Nanobody substitutions against a bacterial head-tail adaptor protein

The target is a bacterial head-tail adaptor protein: MIRKKAQTYNDGTLKIYSVGNVSAPGDMPKDGLTLKETLRYHERTVGNQRYYVAMQAGAKVDAVLRCPLRRDVSAQDVAIPNDGKQYRITRVQYPEDAEPPSMDLTLERVTQNYELA

The starting binder is a nanobody, numbered sequentially rather than by an antibody scheme: EVQLVESGGGLVQPGGSLRLSCAASGFTISDYKMSWVRQAPGKGLEWVAVIMPDDGETDYVDSVKGRFTISRDNAKKSLYLQMNSLRAEDTAVYYCARIAKGGLLYYPEAIDVRGQGTLVTVSS

Co-folded model of the target and the binder:
């Protein structure tokens, strides 16, 4: 009668980077991004509001992206979804009921962009 | 040629209902994340509701849950907001908004098309 809701990843392509020191010896310390994963994603609606839609100075906005499960993605990694902007991954969750196996990444906009390696 | 035009606003007493409509042209609304946002006098823009492109999943700001319903009709190229049990705090200009492909929900800069708005006034 009603089809089971299938997990899809139709919103775009997400690049996930590790953050590390890319400074040359003797230079000022500088964190940079090294590509780790390229994954499809689907944005999830956020039922638990941690977010204000009135996007004034200082407002904080979370996003949740569902991706295929990968073991090498962790909190503190940086993600760039299709909008080309950098987000820190603040949480990785593994929904038990998702088919195929998936992970939910909670994103927060970085305050200052990292250099791409 | 991409256009969104809101209608259906007006003056209504607390506890009343209104249905807002948004006519879309130049694109297929079921292909995009579509949203209603509102701006109360002297305030910033507030996200109200969203409907997702694939499965039509919806979400609402907590203050309107159970009272407002977002829906779409792809054949009529229209987005709707049914507003019930209206309160004075719902007074605002309401805008229909399209989220750019690849844009994230809840980020105002992701809105690539917005209508001119329709005023809803809830007053005794």
């Amino acid at each position: 009668m009603i089809r089971k809701k299938a997990q899809t990843y139709n919103d775009g392509t997400l690049k996930i980077y590790s953050v590390g020191n890319v400074s040359a010896p003797g230079d000022m310390p500088k964190d940079g991004l090294t590509l780790k994963e390229t994954l499809r994603y689907h944005e999830r609606t956020v039922g638990n509001q941690r977010y204000y839609v009135a996007m004034q100075a200082g407002a904080k906005v979370d996003a949740v992206l569902r991706c295929p499960l990968r073991r090498d993605v962790s909190a503190q990694d940086v993600a760039i979804p299709n909008d080309g902007k950098q987000y820190r991954i603040t949480r990785v969750q593994y929904p038990e009921d998702a088919e195929p196996p998936s992970m939910d990444l909670t994103l927060e906009r970085v305050t200052q962009n990292y250099e791409l390696a | 040629e991409v256009q969104l035009v809101e209608s259906g606003g007006g003056l209504v007493q607390p506890g009343g209902s209104l249905r807002l409509s948004c006519a879309a042209s130049g694109f297929t609304i079921s292909d995009y994340k579509m949203s209603w946002v509102r701006q109360a006098p002297g305030k910033g823009l507030e996200w109200v509701a969203v409907i997702m492109p694939d499965d039509g999943e919806t979400d609402y700001v907590d203050s309107v849950k159970g009272r407002f319903t977002i829906s779409r009709d792809n054949a009529k190229k229209s987005l709707y907001l049914q507003m019930n049990s209206l309160r004075a705090e719902d007074t605002a200009v309401y805008y229909c908004a399209r989220i750019a492909k690849g844009g994230l929900l809840y980020y105002p800069e992701a809105i690539d098309v917005r209508g001119q708005g329709t005023l809803v006034t809830v007053s005794s």

All structures and binding effects described here are computational predictions, not experimental measurements.

1. The first design changes binder Lys33 to His, Glu57 to Trp and Tyr106 to His. Versus the template (the best design so far, here the starting one), it is predicted to bind far worse. In the template, Lys33 in CDR1 forms salt bridges with target Asp11 and Glu43, and Glu57 in CDR2 grazes target Thr45. Tyr106 in CDR3 rests against target Val46 and hydrogen-bonds to its backbone. The variant has no reliable pose, and the loss cannot be assigned to any one substitution.

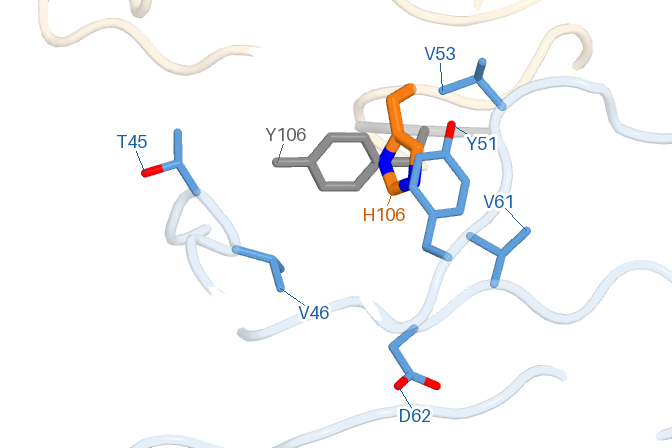
Binder Tyr106 to His is overlaid on the template's pose near target Thr45, Val46 and Tyr51, with the old side chain gray, the new one orange and target residues blue. The close-ups each come from a single predicted structure, whose polar contacts are dashed; the text goes by what most predictions agree on, which may be fewer bonds.

2. This design changes binder Asp59 to Tyr and Leu104 to Gln. The modelled interface is plausibly far less stable, and no dependable pose emerges. In the template, Asp59 in CDR2 lies against target Thr45, while Leu104 in CDR3 contacts the target's strand residues Glu43 and Tyr87. A bulky ring at 59 or a polar amide at 104 could disturb that fit.

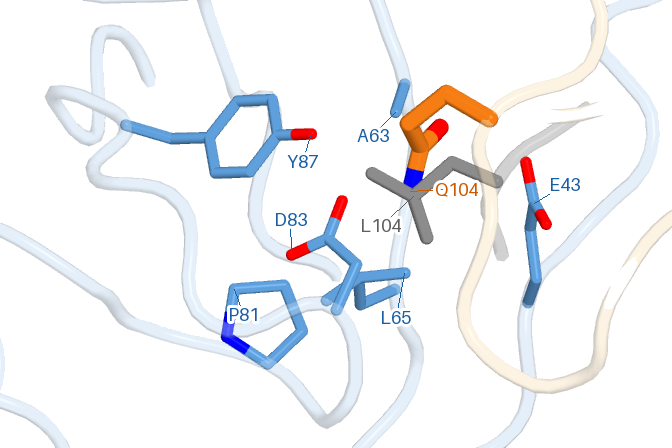
Binder Leu104 to Gln is overlaid on the template's pose near target Glu43, Ala63 and Tyr87.

3. With binder Lys33 to His and Glu109 to Ile, the prediction suggests much weaker binding than the template's. The binder's Glu109, in CDR3, normally pairs with the target's Arg109. Isoleucine is uncharged and histidine mostly neutral, so salt bridges are probably lost at both positions, although the variant cannot be placed with confidence.

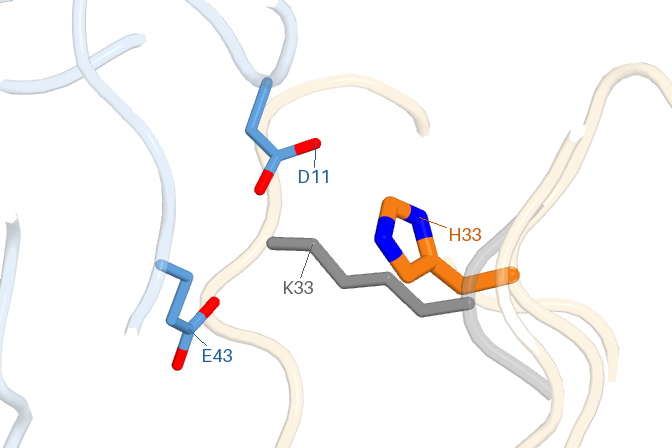
Binder Lys33 to His is shown with target Asp11 and Glu43.

4. Next come binder Asp59 to Met and Leu105 to Arg. Versus the template, the pair is predicted to bind far worse. Both original residues lean on target Thr45, and Leu105 in CDR3 also touches target Glu43 and hydrogen-bonds to it through its own backbone. The substitutions alter both shape and charge around this patch, but with no trustworthy pose the cause stays open.

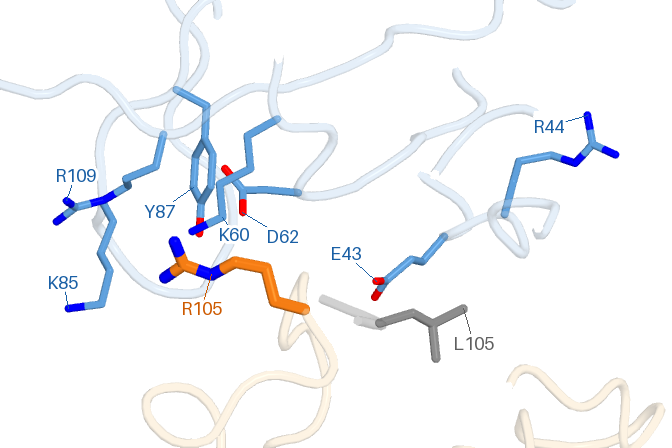
Binder Leu105 to Arg is shown with target Glu43, Arg44 and Asp62.

5. After binder Lys33 to Arg and Asp59 to Ala, the computed interface is plausibly much less stable, and its geometry is uncertain. Arginine keeps the positive charge facing target Asp11 and Glu43, but its broader tip may not fit as lysine does. Alanine may instead give up useful contact with target Thr45, and this design cannot separate the two effects.

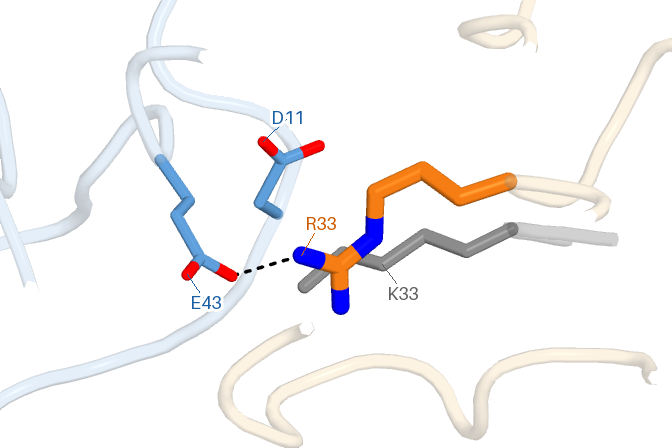
Binder Lys33 to Arg is shown with target Asp11 and Glu43.

6. The design with binder Asp54 to His and Glu57 to Asp seems, in the prediction, to bind about as strongly as the template, which is kept. These CDR2 residues only brush the target, Asp54 at Thr8 and His42 and Glu57 at Thr45. Neither replacement makes a lasting contact, suggesting that those light touches contribute little in this pose.

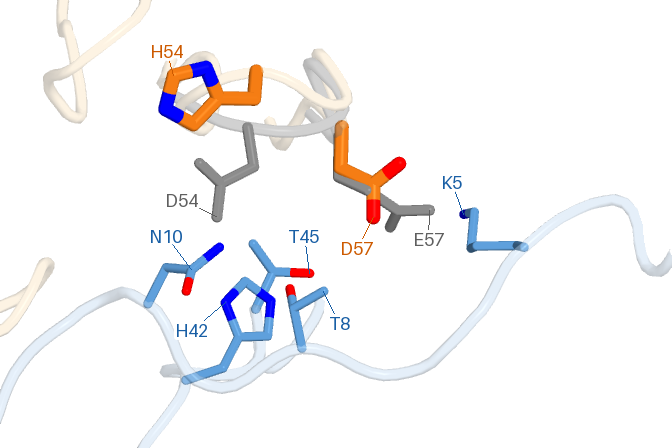
Binder Glu57 to Asp and Asp54 to His are shown with target Thr8, His42 and Thr45.

7. Here the only substitution is binder Lys33 to Asn. Versus the template, it is predicted to bind far worse, with no reliable pose. Asparagine is shorter and neutral, so it cannot form salt bridges with target Asp11 and Glu43. This isolates the importance of Lys33 and suggests that its replacement also contributes to the losses in designs 1, 3 and 5.

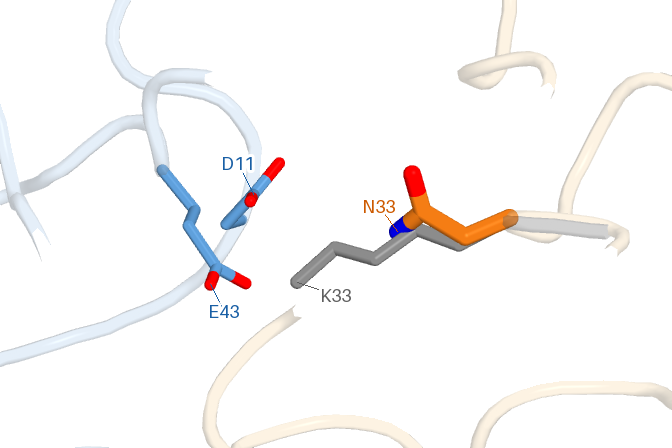
Binder Lys33 to Asn is overlaid on the template's pose beside target Asp11 and Glu43.

8. This design combines binder Asp59 to Leu, Leu105 to Arg and Tyr106 to Arg. Its modelled interface is plausibly less stable than the template's. The original residues together cover target Glu43, Thr45 and Val46. Adjacent arginines may be poor stand-ins for that packing because their charges are costly to bury, but the pose is too uncertain to confirm this.

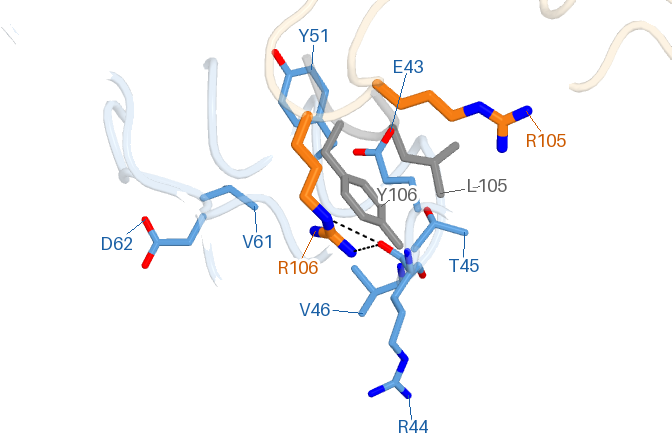
Binder Tyr106 to Arg and Leu105 to Arg are shown with target Glu43, Thr45 and Val46.

9. With binder Val50 to Ser, Asp55 to Glu and Tyr106 to Phe, predicted binding seems weaker than the template's. In CDR2, Val50 only grazes target Thr45, and Asp55 target Lys5. Phenylalanine keeps the ring of Tyr106 but lacks the hydroxyl that bonds to the backbone of target Val46. That is a reasonable suspect, though the other substitutions and an unresolved pose prevent a firm conclusion.

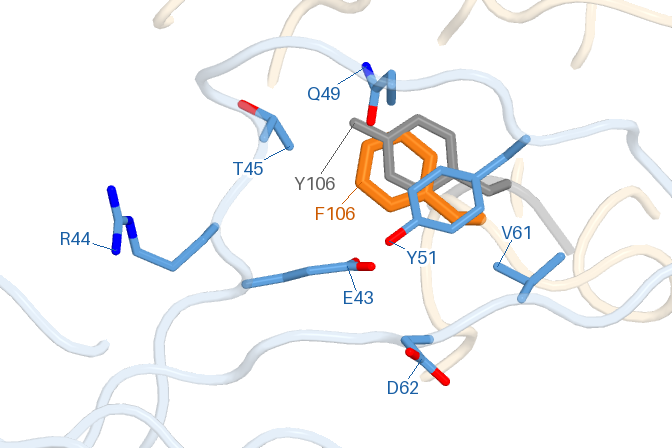
Binder Tyr106 to Phe is shown with target Thr45, Gln49 and Tyr51.

10. The substitutions are binder Asp54 to Glu, Gly102 to Ser and Pro108 to Ser. Versus the template, this design is expected to bind far worse, and it cannot be placed reliably. The old contacts do not explain this: Asp54 and Gly102 touch the target only lightly, and Pro108 has no persistent contact. Glycine and proline both influence backbone shape, so a change in CDR3 conformation is one possibility.

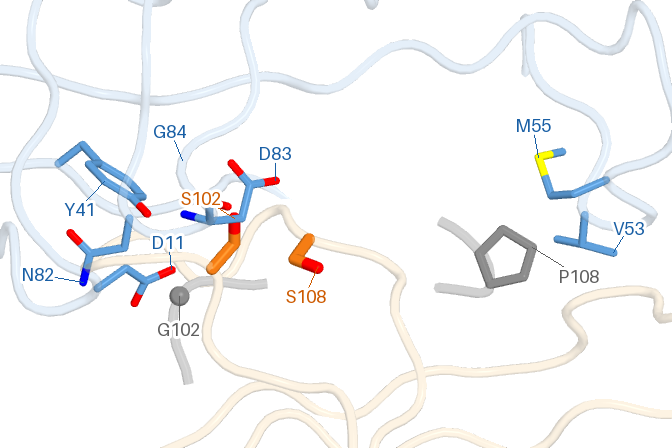
Binder Gly102 to Ser and Pro108 to Ser are overlaid on the template's pose, with target Tyr41, Asn82 and Asp83.

11. After binder Glu109 to Asp, the modelled interface is plausibly as stable as before, and the template is unchanged. The shorter acid forms a salt bridge with target Lys85 in place of the one with target Arg109. Exchanging one positive partner for another appears to be an even trade.

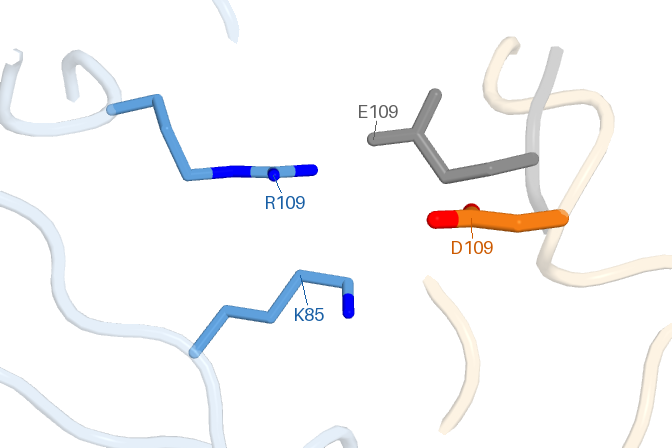
Binder Glu109 to Asp is shown with target Lys85 and Arg109.

12. Binder Gly102 to Lys gives a design predicted to bind much less strongly than the template. Gly102 skims target Asp11, Tyr41, Asn82 and Asp83. The nearby acids might seem to invite a lysine, yet no convincing pose results. Its long, charged side chain may not be accommodated here, or it may distort the loop.

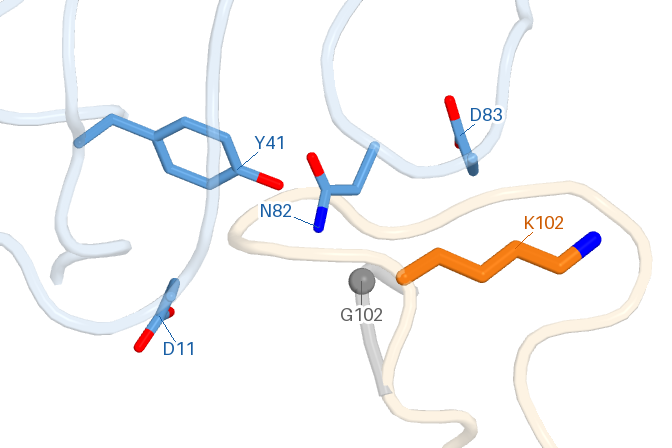
Binder Gly102 to Lys is overlaid on the template's pose near target Asp11, Tyr41, Asn82 and Asp83.

13. This design takes binder Glu57 to Asp, Leu105 to Arg and Tyr107 to Trp. Versus the template, it is computed to bind worse, with an uncertain pose. Tyr107 in CDR3 lies against target Tyr87, and a larger ring may not fit there. Arg105 is also shared with designs 4 and 8, which makes it suspect, but it never appears alone.

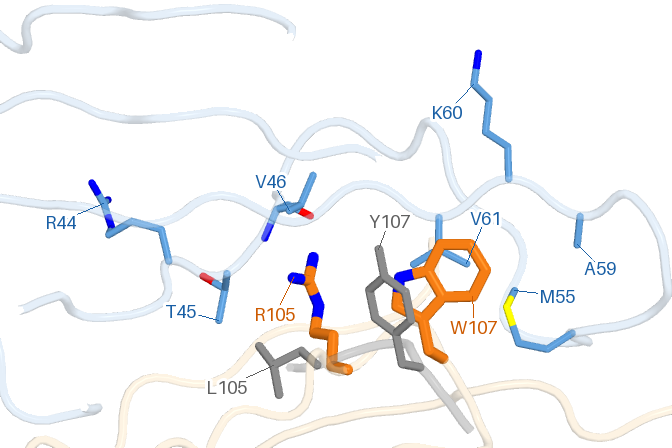
Binder Tyr107 to Trp and Leu105 to Arg are overlaid on the template's pose near target Arg44, Thr45 and Val46.

14. After binder Gly102 to Thr, the predicted interface is plausibly as stable as before, and the substitution is not carried forward. Threonine lightly touches target Asn82 and Asp83, while binder Lys33 loses its salt bridge with target Asp11. Neither that bridge nor glycine at 102 therefore seems indispensable, and the mere loss of glycine does not explain designs 10 and 12.

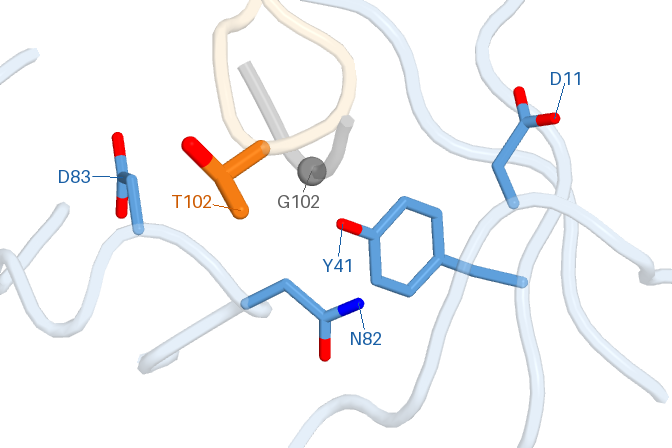
Binder Gly102 to Thr is shown with target Asp11, Tyr41, Asn82 and Asp83.

15. The design with binder Asp59 to Gln, Leu105 to Ala and Tyr107 to Arg seems, by prediction, to bind more strongly, and it becomes the template. Gln59 still touches target Thr45 and adds a hydrogen bond to the backbone of target Val46. Ala105 gives up leucine's packing but keeps its backbone bond to target Glu43. Arg107 trades contact with target Tyr87 for a salt bridge with target Asp62, despite lying near the target's positive Arg109. The pose also shifts: binder Asp55 now hydrogen-bonds to target His42, and binder Glu57 settles against target Thr45 and bonds to its backbone. The smaller residue at 105 may permit this movement, but no substitution can be credited alone.

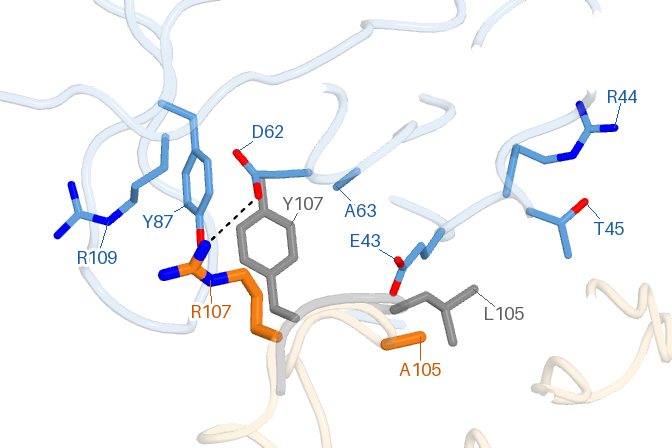
Binder Tyr107 to Arg and Leu105 to Ala are shown with target Glu43, Asp62, Tyr87 and Arg109.

16. Binder Gln59 to Asp restores the starting residue at that position. Versus the template, it is predicted to bind far better, and it is carried forward with Ala105 and Arg107. Asp59 stays against target Thr45, and its hydrogen bond goes to the backbone of target Gly47 instead of Val46. Binder Asp55 loses its bond to target His42. A short carboxylate is a good acceptor for backbone NH groups and may suit this target loop, though the contacts hardly explain so large a gain. Design 15 probably improves in spite of Gln59.

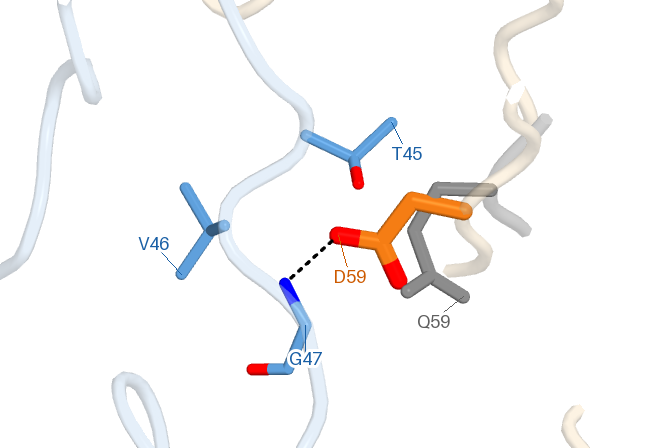
Binder Gln59 to Asp is shown with target Thr45, Val46 and Gly47.

17. After binder Leu104 to Ile and Arg107 to Asp, the modelled interface is plausibly more stable, and both substitutions are kept. Ile104 retains contact with target Glu43 and Ala63 but no longer reaches Tyr87. Asp107 gives up the bridge to target Asp62 and the like-charge contact with target Arg109, pairing instead with target Lys85, which binder Glu109 now also engages. This pairing may outweigh the repulsion between Asp107 and nearby target Asp83, although the effect of Ile104 cannot be separated from it.

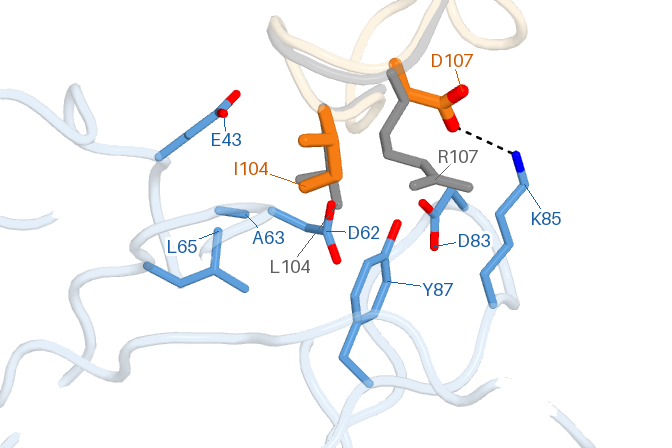
Binder Leu104 to Ile and Arg107 to Asp are shown with target Glu43, Ala63, Asp83 and Lys85.

Design 17 is the best overall and is predicted to bind far better than the start, from which it differs by Leu104 to Ile, Leu105 to Ala and Tyr107 to Asp. Its sequence is: EVQLVESGGGLVQPGGSLRLSCAASGFTISDYKMSWVRQAPGKGLEWVAVIMPDDGETDYVDSVKGRFTISRDNAKKSLYLQMNSLRAEDTAVYYCARIAKGGIAYDPEAIDVRGQGTLVTVSS

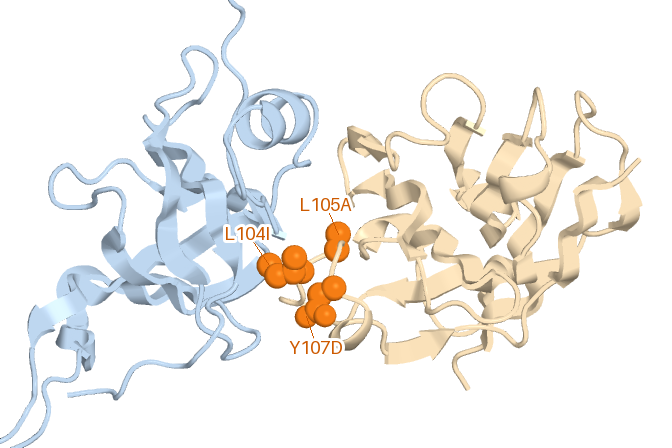
The whole final complex has the target in pale blue and the binder in pale orange, with side chains that differ from the start as orange spheres.

The predictions favor a binder that engages the target from Glu43 to Gly47, and the final interface there is modelled with confidence. Binder position 33 favors lysine, facing target Glu43 and Asp11. Position 59 favors aspartate, which in the final model touches target Thr45, bonds to the backbone of Val46 and Gly47, and pairs with the helix residue Arg50. Binder Met52 lies against target Glu43 and Thr45, while binder Glu57 bonds to target Thr45 and pairs with Arg44.

In CDR3, the favored combination is a branched hydrophobic residue at 104, a small residue at 105 whose backbone bonds to target Glu43, tyrosine at 106 against target Val46, and acids at 107 and 109 facing target Lys85. Most of these CDR3 preferences rest on combined substitutions. The predictions argue most directly against asparagine at 33, lysine at 102 and glutamine in place of aspartate at 59. More tentatively, they disfavor other replacements of Lys33, glutamine at 104, arginine at 105 and the loss of Tyr106.